The target was the CBM20 domain of amylopullulanase from Thermoanaerobacterium thermosulfurigenes: KPDVVPIKVIFNVTVPDYTPDAVNLAGTFPNATWDPSAQQMTKIDNNTYSITLTLDEGTQIEYKYARGSWDKVEKDEYGNEFASNRKVTIVNQGNNEMTINDTVYRWRD

The starting design was a 67-residue minibinder: SRLERLQRIYKDMMAFFGKLKVEYEEAKRSGKASEKSLERMFEEISDWASNIEYAQRMIEEEKEALQ

Co-folded model of the target and the binder:
Amino acid sequence: KPDVVPIKVIFNVTVPDYTPDAVNLAGTFPNATWDPSAQQMTKIDNNTYSITLTLDEGTQIEYKYARGSWDKVEKDEYGNEFASNRKVTIVNQGNNEMTINDTVYRWRD
Amino acid sequence: SRLERLQRIYKDMMAFFGKLKVEYEEAKRSGKASEKSLERMFEEISDWASNIEYAQRMIEEEKEALQ
């Protein structure tokens, strides 16, 4: 038996209406470490994408949204060229689940 | 293999890191970027160095696992 609690973590991201192609989640994920094309998210409405990952409670992750390459990575909400890594600690928000709601305001390309 | 995948990712990250540094130096040299903009660019370059260090650790761990 593992000593850690696996959490179903739902990542929802709202993107600009003009976003042309698939959105990916990249970051400190052991099986997809900083890969801008490996964790493709599912479009759930006009401008929202989602992916569910199982992550251990208490894990600290850093991540970014990208569209297949780093040339197509998210920019910050203030219109600067660069955006800081998003950071979160995995917690149990009930029923071993956690929901993360993010917004991408602009893409680098 | 996982190691080959990690090494490809590392290479891609290093290439992008280089692009960020060139953009920063060009922005600095131009005199047109605000101090705040330059500060934010530098912060992201620092983040990328940290991201690369994380990838390097994953490569090291994978090499150890293959021994």

The site consisted mostly of loops, which presented Trp34, Trp70, Arg108 and the stretch from Asn80 to Asn85, with Lys64 contributed by a strand. The binder's first helix set Ile9 and Met13 against target Trp34, and Phe16 against Trp70 and Arg108. Its second helix followed the target's Asn80 to Asn85 loop and placed Trp48 on Trp70. All structures here were modeled, and the binding outcomes are predictions drawn from them, not measurements.

Round 1 combined I9L in the first helix with S37K and W48M in the second, and the set was predicted to be tolerated, without gain. Leu9 kept isoleucine's contact with target Asp35 but lost Trp34. Lys37 formed a salt bridge to target Glu81 where serine had no steady partner, and Met48 took over the packing on target Trp70. The starting design remained the current lead.

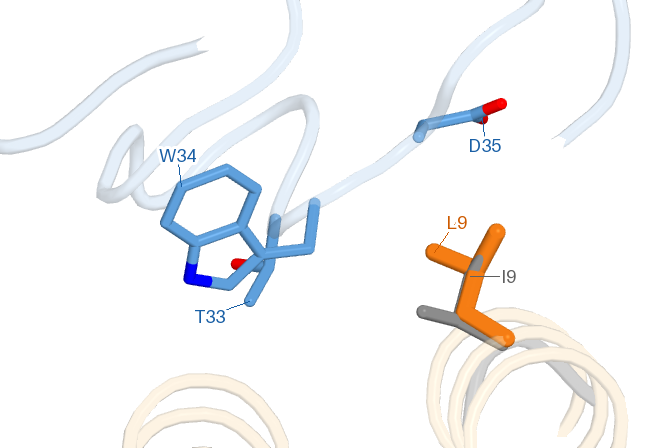
I9L is shown near target Thr33, Trp34 and Asp35, with the old side chain gray, the new one orange and target residues blue. Here and below, any dashes link polar atoms that lie close in one sampled model; the text counts only contacts that most of the models share.

Round 2 made the second-helix mutation D47N, and predicted affinity rose. Asp47 had rested on target Asn85 and hydrogen-bonded to its backbone. Asn47 hydrogen-bonded to target Lys64 and Asn85 and lay against Ser84. An amide is about the size of a carboxylate but costs less to remove from water, which may explain the benefit. D47N was carried into the current lead.

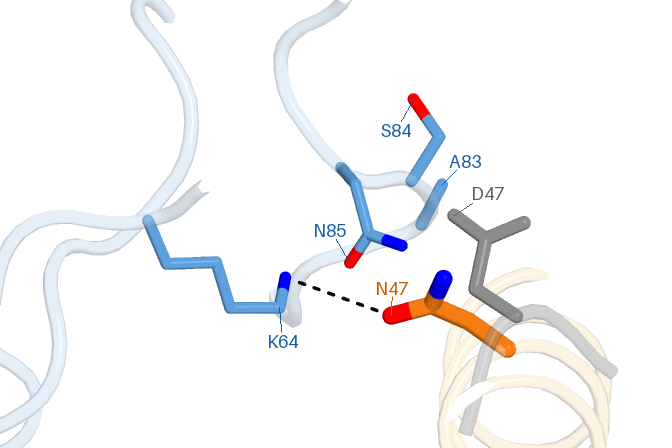
D47N is shown with target Lys64, Ala83, Ser84 and Asn85.

In round 3, Y54H scored level with the current lead. Tyr54, farther along the second helix, had touched target Thr28 and Thr33 and hydrogen-bonded to the Thr28 backbone. The smaller histidine kept only the packing on Thr28, suggesting that the hydrogen bond contributed little or was offset by shifts elsewhere. Tyrosine stayed.

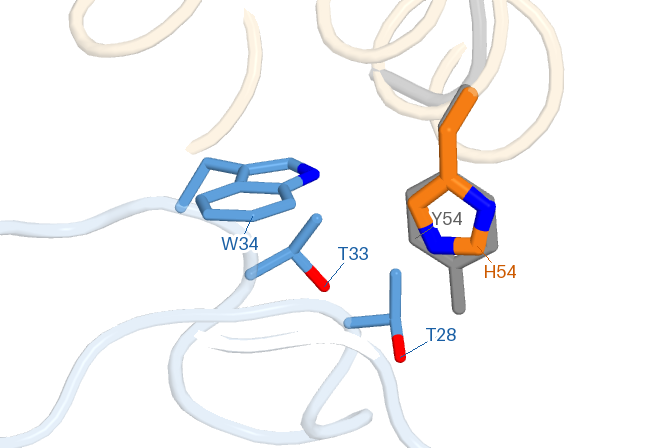
Y54H appears beside target Thr28, Thr33 and Trp34.

Round 4 introduced I9V, E43D and A55V, which together were predicted to be slightly advantageous. Val9 preserved the contacts with target Trp34 and Asp35, and Asp43, in the second helix, still met target Ala83. On that same helix, Ala55 had only grazed target Thr33, whereas Val55 reached Trp34. Extra nonpolar surface against an indole ring is a plausible benefit, but no mutation was tested alone. All three joined the current lead.

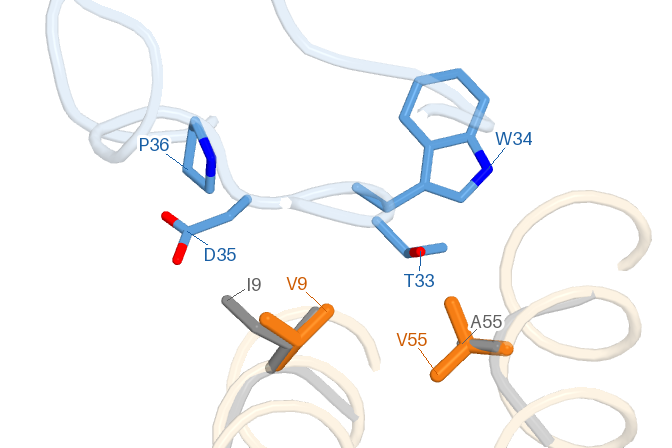
I9V and A55V are drawn with target Thr33, Trp34, Asp35 and Pro36.

With N47D, W48E and I52V in round 5, predicted affinity fell sharply. Asp47 returned to target Asn85, giving up asparagine's contacts with Lys64, Ala83 and Ser84. Glu48 made a salt bridge to target Lys64 in place of tryptophan's packing on Lys64 and Trp70. Neither residue at binder position 52 touched the target consistently. Lost packing and adjacent negative charges probably outweighed the salt bridge, although the blame cannot be apportioned. None was kept.

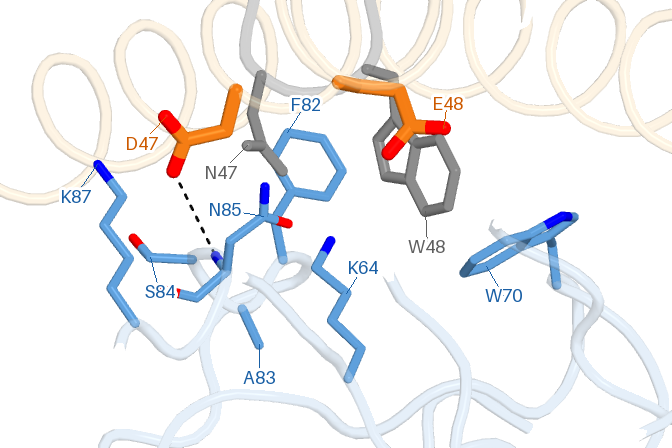
N47D and W48E are shown among target Lys64, Trp70, Phe82 to Asn85, and Lys87.

Round 6 tested W48F alone, and it was predicted to be tolerated. Phenylalanine continued to press on target Trp70 but lost tryptophan's contact with Lys64. A smaller aromatic ring apparently sufficed, though it offered no advantage, and the current lead kept Trp48.

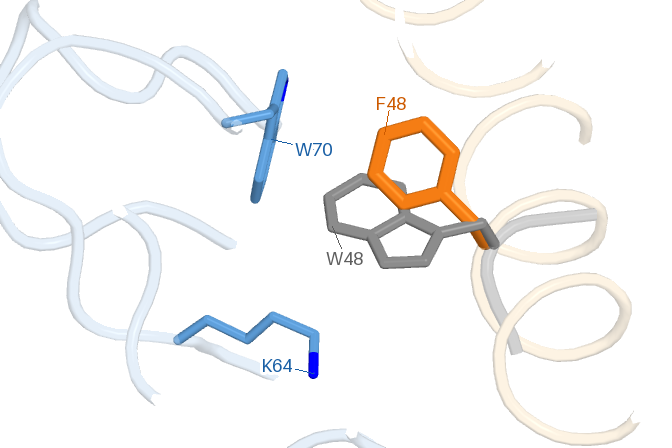
W48F is drawn next to target Lys64 and Trp70.

N47L, in round 7, left predicted affinity about the same. Leucine could not reproduce the hydrogen bonds from Asn47 to target Lys64 and Asn85, and instead leaned on Phe82 and Ser84. Since leucine matched asparagine and aspartate had fared worse, shedding the negative charge may have mattered more in round 2 than making particular hydrogen bonds. Asn47 was retained.

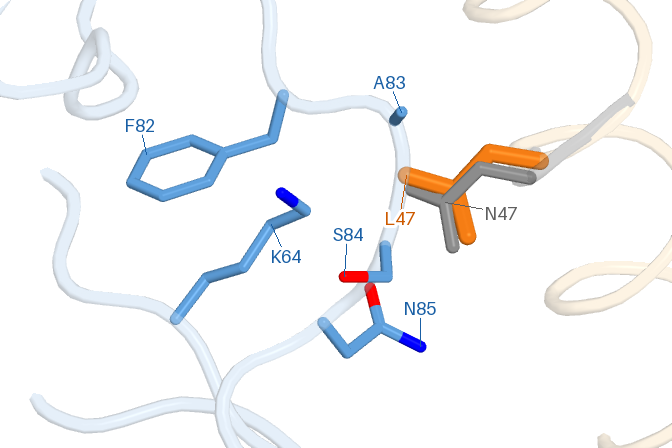
N47L appears with target Lys64 and Phe82 to Asn85.

Round 8 tried W48V, giving a design expected to be a weaker binder. Where tryptophan had lain against target Lys64 and Trp70, valine made no lasting contact. Binder Met13 picked up Trp70 and binder Arg5 paired with target Asp35, without making up the loss. Valine was probably too short to span the gap, and its branched shape is also less suited to a helix. The mutation was dropped.

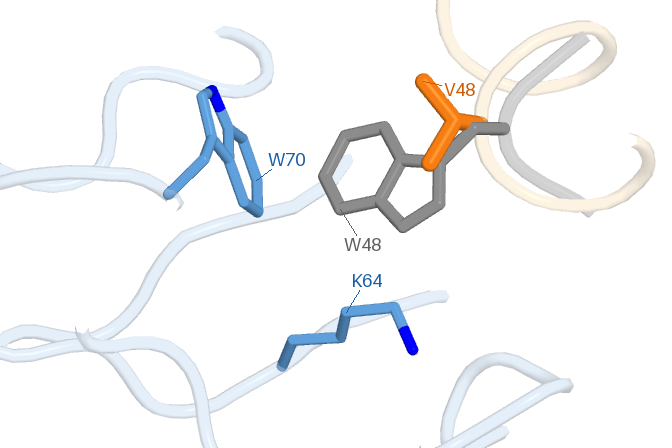
W48V is shown with target Lys64 and Trp70.

In round 9, R40H was predicted to be neutral. Arg40, early in the second helix, had rested on target Asn80. Histidine held that contact, added Glu81 and hydrogen-bonded to its backbone. Elsewhere, binder Leu6 left target Thr33 and binder Asn47 lost its bond to Lys64, so gains and losses may have canceled. The current lead was unchanged.

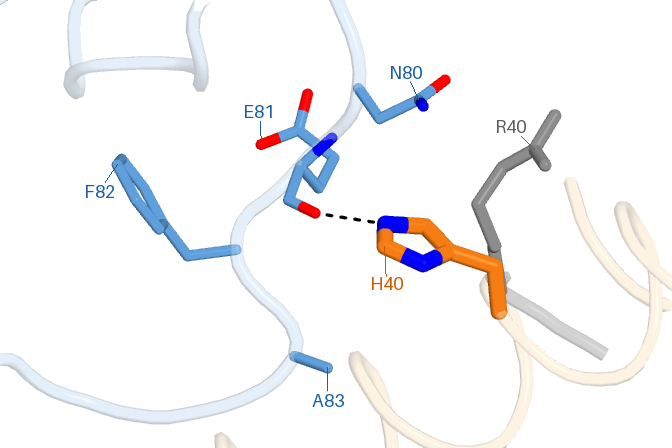
R40H is drawn alongside target Asn80, Glu81, Phe82 and Ala83.

Round 10 brought F16M to the first helix, and it scored about even with the current lead. Methionine covered target Trp70 and Arg108 as phenylalanine had, and also touched Asp71. A flexible hydrophobic chain thus seemed able to stand in for the ring. Phe16 remained in place.

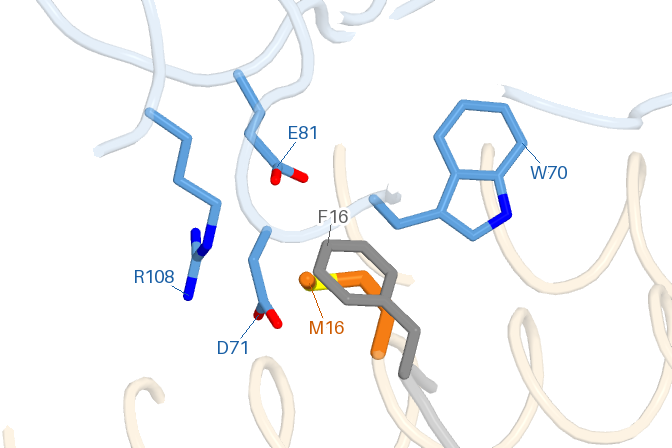
F16M is shown among target Trp70, Asp71, Glu81 and Arg108.

Round 11 made D43M, and predicted affinity hardly moved. Aspartate and methionine both sat against target Ala83. That such different side chains performed alike suggests that this contact placed little demand on charge or shape. The current lead kept Asp43.

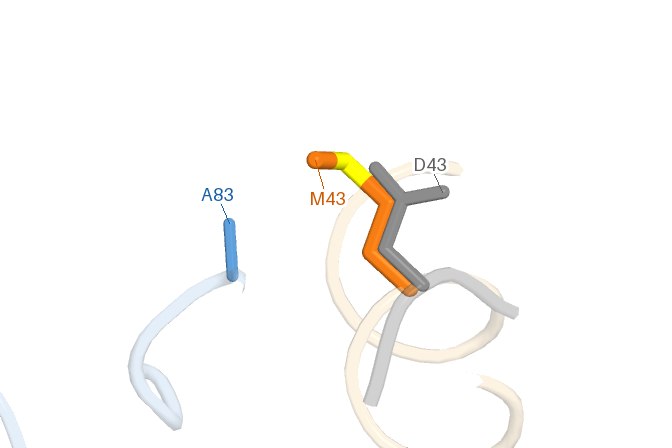
D43M appears beside target Ala83.

R40I, in round 12, was predicted to be tolerated but brought no improvement. Isoleucine met target Asn80 just as arginine had. Taken with the histidine variant, this implied that binder position 40 needed neither a long side chain nor a positive charge. Arg40 stayed.

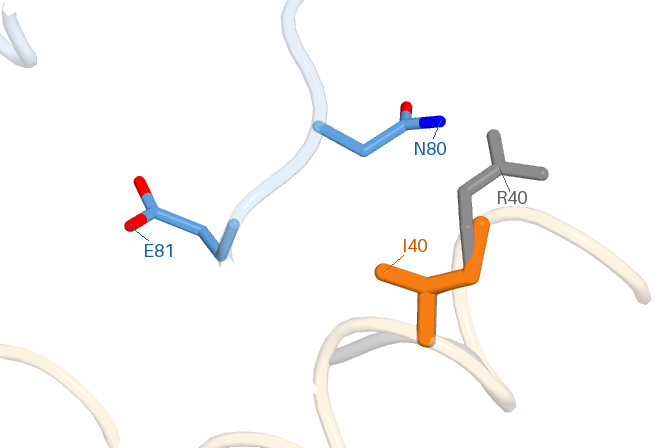
R40I is drawn with target Asn80 and Glu81.

Round 13 tested W48M on its own, with no appreciable change in predicted affinity. Methionine lost tryptophan's contact with target Lys64 but still reached Trp70, where binder Met13 joined it. Reach and hydrophobicity therefore seemed more important than aromaticity: the tolerated residues at position 48 all touched Trp70, while valine and glutamate did not. Trp48 was retained.

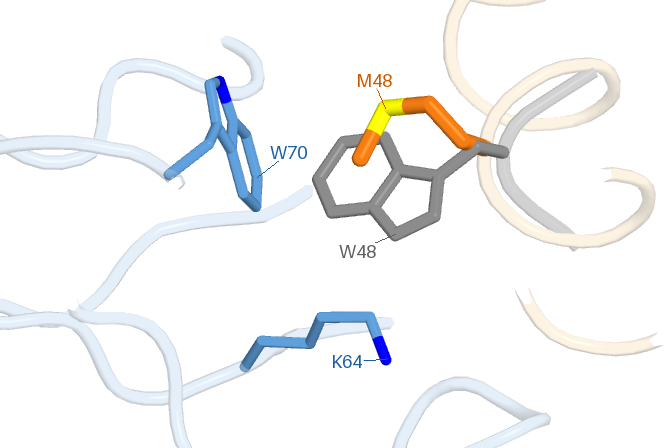
W48M is shown near target Lys64 and Trp70.

In round 14, V9T scored neither clearly above nor below the current lead. Threonine, similar to valine in shape but bearing a hydroxyl, stayed on target Trp34 and lost Asp35. The position appeared to accept some polarity without profiting from it, and Val9 was kept.

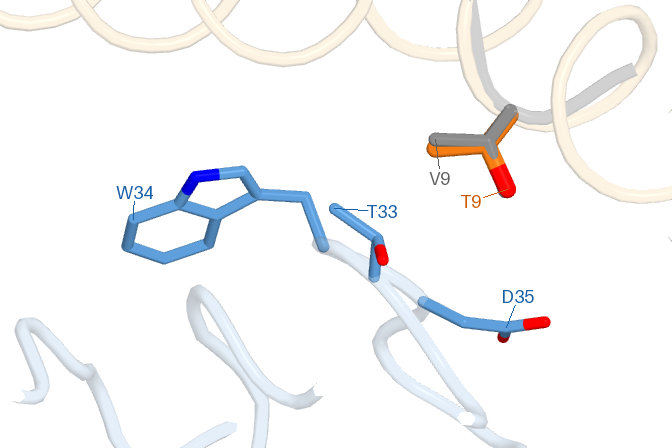
V9T appears with target Thr33, Trp34 and Asp35.

Round 15 made E44A in the second helix, and the design was expected to be a slightly stronger binder. Glu44 had paired with target Lys64 in the starting model, but in the current lead it formed a salt bridge with Arg108 while lying against the negatively charged Glu81. Alanine gave up that bridge and still touched target Glu81. Relief from repulsion may have narrowly outweighed the loss, even though binder Glu23 now lay near the same carboxylate. E44A entered the current lead.

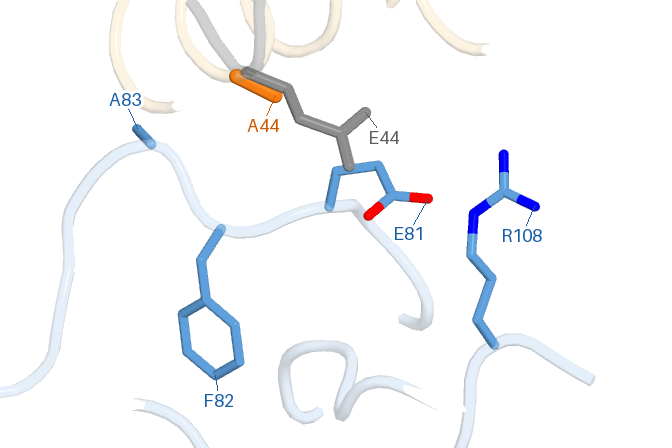
E44A is drawn with target Glu81, Phe82, Ala83 and Arg108.

The best design overall carried I9V, E43D, E44A, D47N and A55V. It scored far above the starting design, and its interface was modeled with confidence. Its sequence was: SRLERLQRVYKDMMAFFGKLKVEYEEAKRSGKASEKSLERMFDAISNWASNIEYVQRMIEEEKEALQ

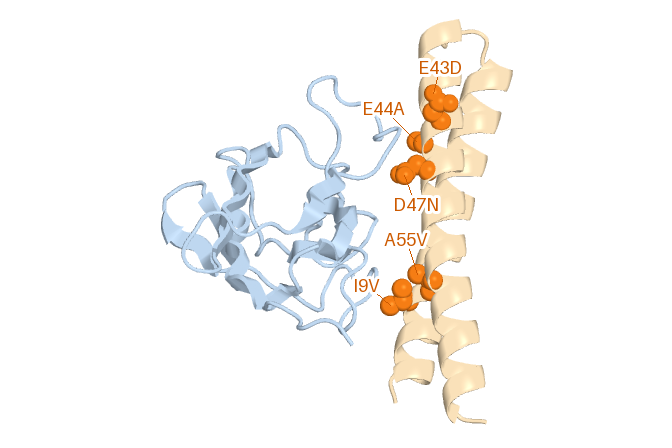
The whole final complex is shown with the target pale blue, the binder pale orange and the side chains that differ from the start as orange spheres.

The predictions favored a binder that covered both target tryptophans at the site. Binder Val9, Met13, Asn51 and Val55 surrounded Trp34, while positions 16 and 48 met Trp70. Phenylalanine or methionine served at 16, and tryptophan, phenylalanine or methionine at 48. Binder Lys19 and Glu23 added salt bridges to target Asp71 and Arg108, respectively, though their worth was never tested.

Along the target's Asn80 to Asn85 loop, the predictions favored uncharged residues at binder positions 44 and 47: alanine at the former, and asparagine or leucine at the latter. Binder positions 9, 40, 43 and 54 accepted the alternatives tried. The choices to avoid were aspartate at 47, a side chain too short to reach target Trp70 from 48 and, more mildly, glutamate at 44. Glutamate at 48 was also suspect, although it was seen only in combination.